# Fitting a minibinder to the DAGKc domain of sll0036

A phenylalanine stood out among the small side chains of the helices in this binding site, next to a β-strand whose backbone was available for pairing. The target was the DAGKc domain of sll0036, an uncharacterized protein from Synechocystis sp.

Target sequence: GHLIFNPVAGQGNVERELDLIKEHLQSEINLKITFTSAEVNVTDQAKEIVKRIKQANEQSDGEGDSFIIASGGDGTVSGVAAALVNTGIPLGIIPRGTANAFSVALGIPTQIPGACQTINRGITKVVDTALCNDIP

Starting minibinder: QIEEEFDRDYSKRRLRVFVPESFRAPNTTFEDVLRELNIDLSKLKDGESYSFANAKRGFALHFEVKDGKPVNGLLILPNPDRDQ

Structure prediction before any mutation:
């Protein structure tokens, strides 16, 4: 699995929150962690990970069951989700913002342990989406 | 107003998401969401982000405002026909 983590979201104790995520996700999940920043568009970060996942699948490495976790506020979740539309790659959500609208809509627990257990249980559903892209 | 800025081919844009066992997709339409939200873009602050959610209807919307328009916006809309 791949974790896209916003270090400025949440209550300001980044290392504690990240340790809690690692503690509560199943040990069989090998996390590759990418941090968001103000300098890099989060959707572009997620698209690069999607590209790597697709390349690995074409090489027949047996790595075809990857997923991507977004951890942060609604902007982080929204930006990662936009990159995953029509990819078939499952999105995991570990909310660490204030409103946490996507977790509220999907019934995902807003505490880190509960959000991790949602991912651990491995149940996915398909939702419809509408996107709004920036005008150059 | 805001609905004019979103790609309305929502049935062709699908996202797979980890959800709780208890999650059930409500029978909510794009039109229901737009009617409920009734967002007036002229009242929103440039450079700010906005989030809306309704757990009973199962939708969420997030966008940023730039030059009076929503940008980087995403609406999710569960569809019970997708629960297979």

All structures were computer models, and the effects on binding were predicted from them rather than measured.

That phenylalanine, target Phe102, met binder Ala60, His62, Leu74 and Ile76, while the binder's first and fifth strands hydrogen-bonded along the target strand spanning Thr124 to Leu131. Each step applied a few swaps to the parent, the best design so far. Swaps always refer to binder residues.

## 1. His62Phe and Leu77Met

Together, His62Phe and Leu77Met were predicted to leave binding about the same, so the parent stayed. On the third strand, phenylalanine covered the same target residues as histidine: Asp74, Gly75, Ser78 and Phe102. Methionine preserved the fifth strand's backbone hydrogen bond to target Asp128.

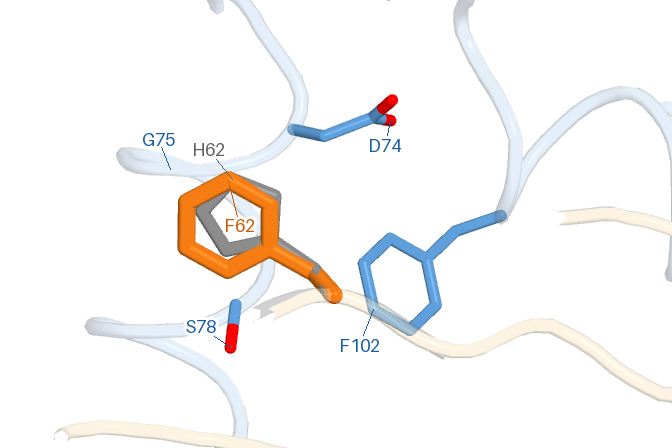
His62Phe is shown with the old side chain gray, the new one orange, and target Asp74, Gly75, Ser78 and Phe102 blue. Here and below, any dashes link polar atoms that lie close in one sampled model; the discussion ignores those that don't recur across predictions.

## 2. Tyr10Asn, Asn72Asp and Leu75Val

Tyr10Asn, Asn72Asp and Leu75Val were computed to be roughly neutral and were not kept. Loop position 10 lost its contact with target Asp128. Positions 72 and 75 retained their bonds to target Cys132 and Ala130, backbone interactions that many side chains can support.

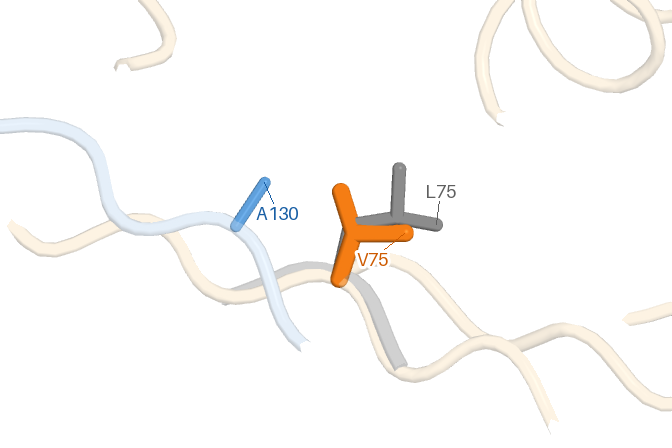
Leu75Val is shown beside target Ala130.

## 3. Pro20Tyr, Ile76Ser and Pro78Met

The design with Pro20Tyr, Ile76Ser and Pro78Met was predicted to bind worse and was dropped. Loop position 20 traded target Gly107 and Ile108 for Pro109 and Arg121. Serine kept target Phe102 but lost Leu106 and Val127, which methionine only grazed. Thinner hydrophobic coverage may have contributed, though no swap was isolated.

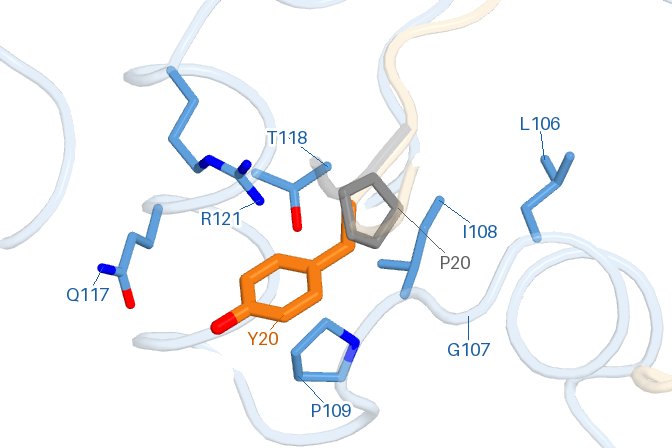
Pro20Tyr is shown with target Gly107, Ile108, Pro109, Thr118 and Arg121.

## 4. Glu5Phe, His62Arg and Ile76Asn

Predicted binding hardly moved with Glu5Phe, His62Arg and Ile76Asn, leaving the parent in place. The new phenylalanine reached target Ile135 and Pro136, while arginine lost target Ser78. Asparagine gave up target Leu106 but held Phe102 and Val127 and hydrogen-bonded to Thr129. Position 76 thus tolerated a polar residue, at least in this company.

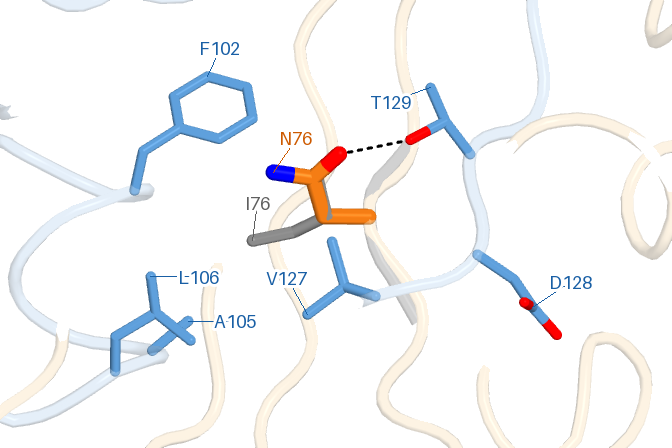
Ile76Asn is shown among target Phe102, Leu106, Val127 and Thr129.

## 5. Arg14Tyr, Val19Asn and Asn54Leu

Arg14Tyr, Val19Asn and Asn54Leu made little computed difference and were set aside. On the first strand, tyrosine added packing against target Asn86 and Gly88 and a hydrogen bond to the latter's backbone. Asparagine lost target Leu106, and position 54 still only brushed target Ala105. Binder Arg13 also lost its hydrogen bonds to target Thr129, so gains and losses may have cancelled.

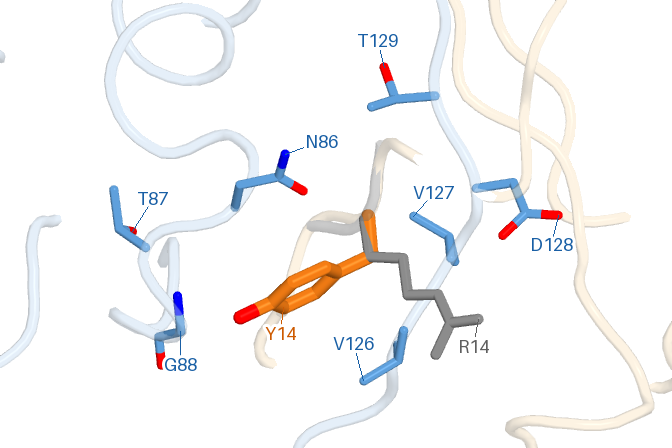
Arg14Tyr is shown near target Asn86, Gly88 and Val126.

## 6. Ser51Arg and Leu74Ser

Ser51Arg with Leu74Ser was predicted to weaken binding greatly, and the parent stayed. The fifth-strand leucine had nestled among target Ser78, Phe102, Thr129 and Leu131, whereas serine offered only a hydrogen bond to Ser78. Removing that nonpolar bulk was a plausible cause. However, arginine also forfeited the second strand's hydrogen bond to target Asp74 without forming a salt bridge.

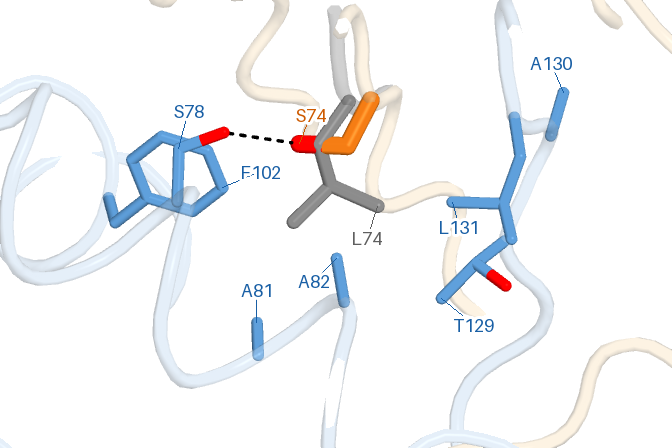
Leu74Ser is shown among target Ser78, Phe102, Thr129 and Leu131.

## 7. Gly58Val, Pro70Ile and Gly73Phe

Gly58Val, Pro70Ile and Gly73Phe were computed to be about neutral and were not adopted. Valine and isoleucine made only glancing contacts. At loop position 73, phenylalanine exchanged a backbone bond to target Cys132 for packing on Ala130, Leu131 and Cys132. Binder Phe6 lost that very patch, suggesting that one ring had simply replaced another.

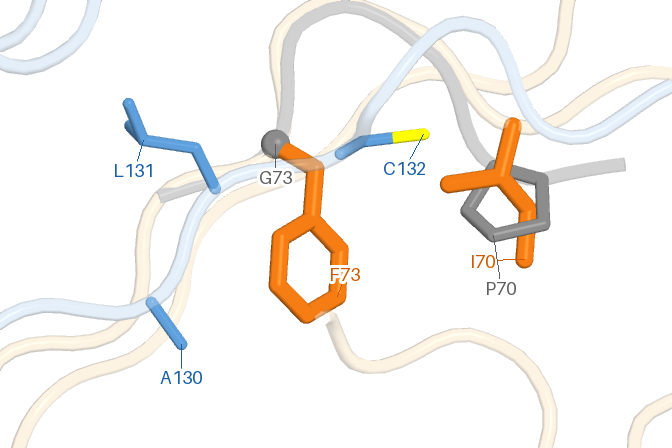
Gly73Phe and Pro70Ile are shown with target Ala130, Leu131 and Cys132.

## 8. Phe6Tyr, Ser51Asn and Asn72Met

The combination of Phe6Tyr, Ser51Asn and Asn72Met was computed to be unfavorable and was discarded. Loop positions 6 and 72 kept their contacts. Asparagine at 51, like arginine earlier, reached target Ala99 but lost the hydrogen bond to Asp74. The repetition hinted that a small hydroxyl suited this carboxylate, although other swaps were present both times.

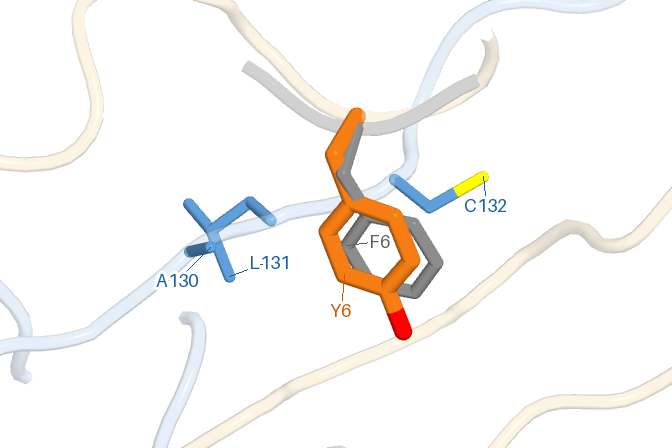
Phe6Tyr is shown against target Ala130, Leu131 and Cys132.

## 9. Phe23Tyr and Pro70Leu

Phe23Tyr and Pro70Leu were predicted to strengthen binding, and this design became the parent. The ring at loop position 23 still lay against target Leu106 and Lys125. On the fourth strand, leucine kept target Cys132 and added a backbone hydrogen bond to Asn133. Replacing proline frees a backbone amide and loosens the chain, which may have helped, but either swap could have supplied the gain.

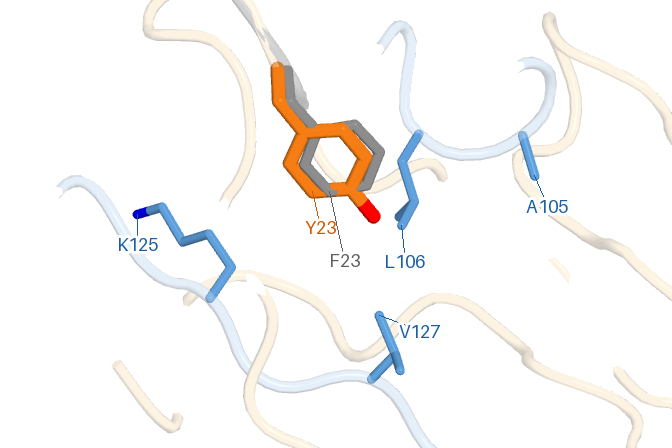
Phe23Tyr is shown beside target Leu106 and Lys125.

## 10. Gly58Val, Ala60Gln and Asn79Asp

With Gly58Val, Ala60Gln and Asn79Asp, the design was predicted to bind worse than the new parent and was dropped. Valine again made little contact. Glutamine placed a longer, polar side chain against target Ala101 and Phe102, and binder His62 lost touch with that ring. Aspartate replaced a hydrogen bond to target Asp128 with a nearby like charge. Crowding and repulsion were both plausible causes.

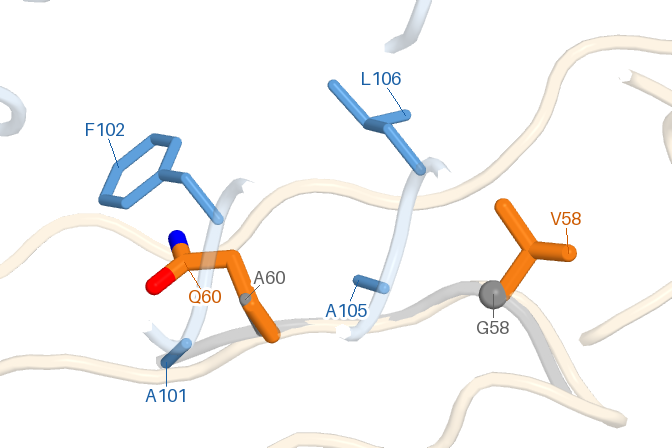
Ala60Gln and Gly58Val are shown with target Ala101, Phe102, Ala105 and Leu106.

## 11. Gln1Glu and Gly73Pro

Gln1Glu and Gly73Pro were computed to be slightly unfavorable and were not kept. Position 1 had no lasting target contact in either form. Proline touched target Cys132 but lost glycine's backbone bond, a loss tolerated in step 7. The cost may instead have come from binder Asp7 losing its backbone bond to target Leu131.

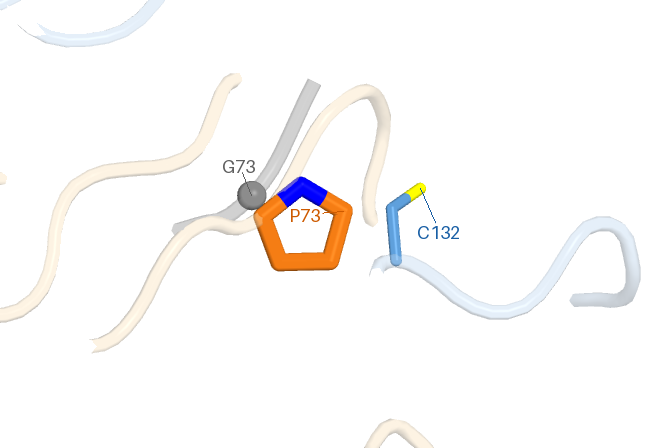
Gly73Pro is shown next to target Cys132.

## 12. Glu5Tyr, His62Phe and Asp83Leu

Glu5Tyr, His62Phe and Asp83Leu were predicted to strengthen binding slightly, and all were carried forward. Where glutamate had only skimmed the target, tyrosine made a backbone bond with Asn133 and rested on Asp134. Binder Leu70 also gained a backbone bond to target Asp134. Position 62 kept its partners and position 83 had none, so better pairing with this target loop was a reasonable, unproven explanation.

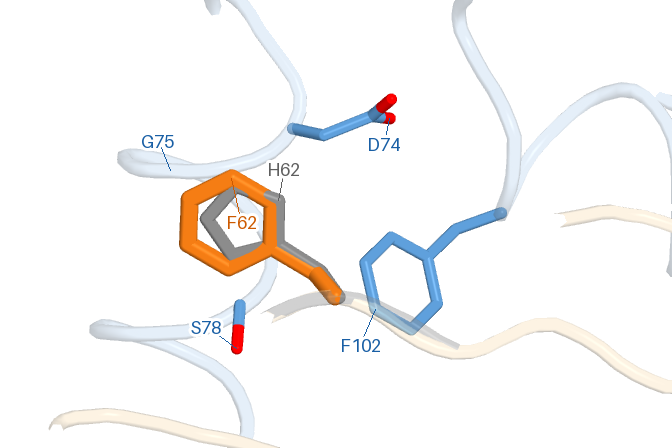
His62Phe is shown with target Asp74, Gly75, Ser78 and Phe102.

## 13. Leu15Tyr and Phe63Met

Leu15Tyr and Phe63Met were computed to be strongly unfavorable, so the parent remained. The first-strand leucine had occupied a largely nonpolar pocket of target Ala81, Leu84, Leu91, Val127 and Thr129. Tyrosine traded target Leu91 for Val85 and hydrogen-bonded to the backbone of Ala81 and Ala82. Despite those bonds, it was probably too bulky or polar, though methionine's new contact with target Cys132 could also have mattered.

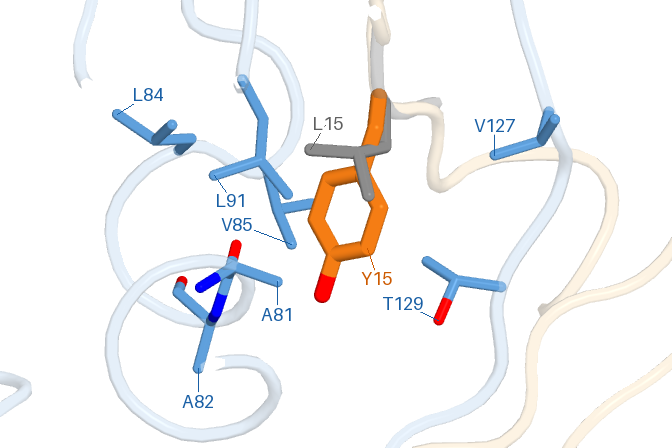
Leu15Tyr is shown among target Ala81, Ala82, Leu84, Val85, Leu91, Val127 and Thr129.

## 14. Val19Gln and Glu21Tyr

The loop swaps Val19Gln and Glu21Tyr were predicted to weaken binding and were discarded. Glutamine kept the backbone bond to target Ile123 and added a hydrogen bond to the backbone of Leu106. Tyrosine lost glutamate's salt bridge with target Arg121, and binder Leu15 slipped from target Ala81 and Leu91. Either loss might have hurt, although the salt bridge came and went in other models.

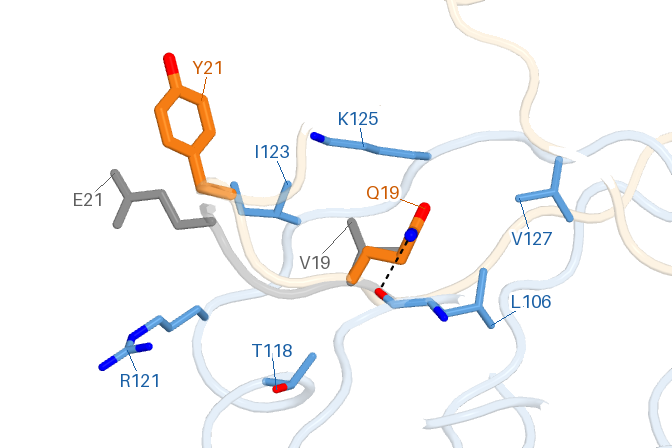
Val19Gln and Glu21Tyr are shown with target Leu106, Arg121, Ile123 and Lys125.

## 15. Lys12Thr and Gly73Val

Lys12Thr and Gly73Val left predicted binding essentially unchanged and were not adopted. Threonine retained the loop's backbone bond to target Asn86. Valine replaced the backbone bond to target Cys132 with packing, again suggesting that position 73 did not require glycine.

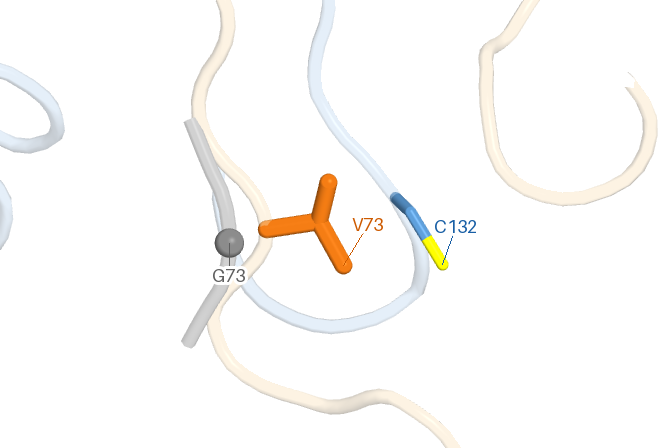
Gly73Val is shown beside target Cys132.

## 16. Arg57Leu and Leu77Met

Arg57Leu and Leu77Met were computed to be slightly favorable and were kept. Loop position 57 had no stable target contact before or after, and methionine matched leucine's packing and backbone bond at target Asp128. Binder Asn79 newly touched target Val126, but the contacts did not clearly explain the gain.

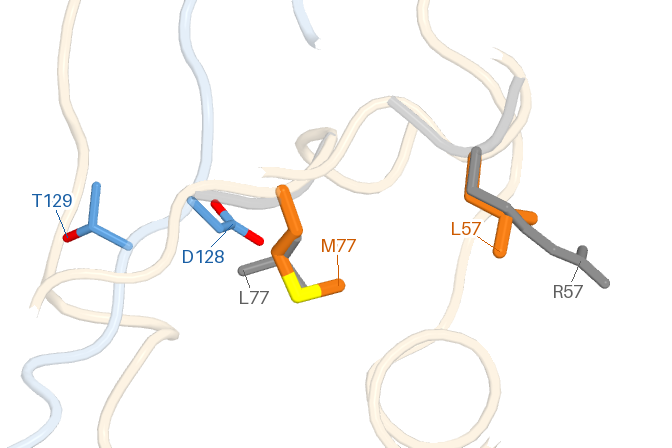
Leu77Met and Arg57Leu are shown with target Asp128 and Thr129.

## The resulting design and the target's preferences

Step 16 gave the best design, which was predicted to bind far better than the start. It carried Glu5Tyr, Phe23Tyr, Arg57Leu, His62Phe, Pro70Leu, Leu77Met and Asp83Leu.

Final sequence: QIEEYFDRDYSKRRLRVFVPESYRAPNTTFEDVLRELNIDLSKLKDGESYSFANAKLGFALFFEVKDGKLVNGLLIMPNPDRLQ

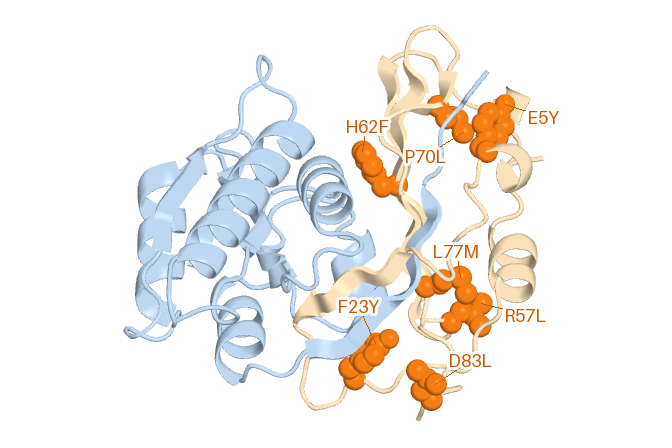
The final complex is shown with the target pale blue, the binder pale orange, and side chains that differ from the start as orange spheres.

Backbone pairing through binder residues 13 to 19, 75 and 77 framed the modelled interface. Binder Phe18, never varied, lay among target Phe67, Pro90, Leu91 and Ile119. Within that frame, the predictions favored keeping leucine at binder positions 15 and 74, a small residue at 60 beside target Phe102, and the hydrogen-bonding Ser51 and Asn79 opposite target Asp74 and Asp128. They also favored designs with binder Tyr5 and Leu70, whose backbones paired with target Asn133 and Asp134. Binder positions 62 and 73 accepted varied side chains.

Because swaps always came in groups, these preferences remained inferences. The predictions argued most strongly against tyrosine at binder position 15 and serine at 74, and more moderately against glutamine at 60, a negative charge at 79, and tyrosines in place of Pro20 or Glu21.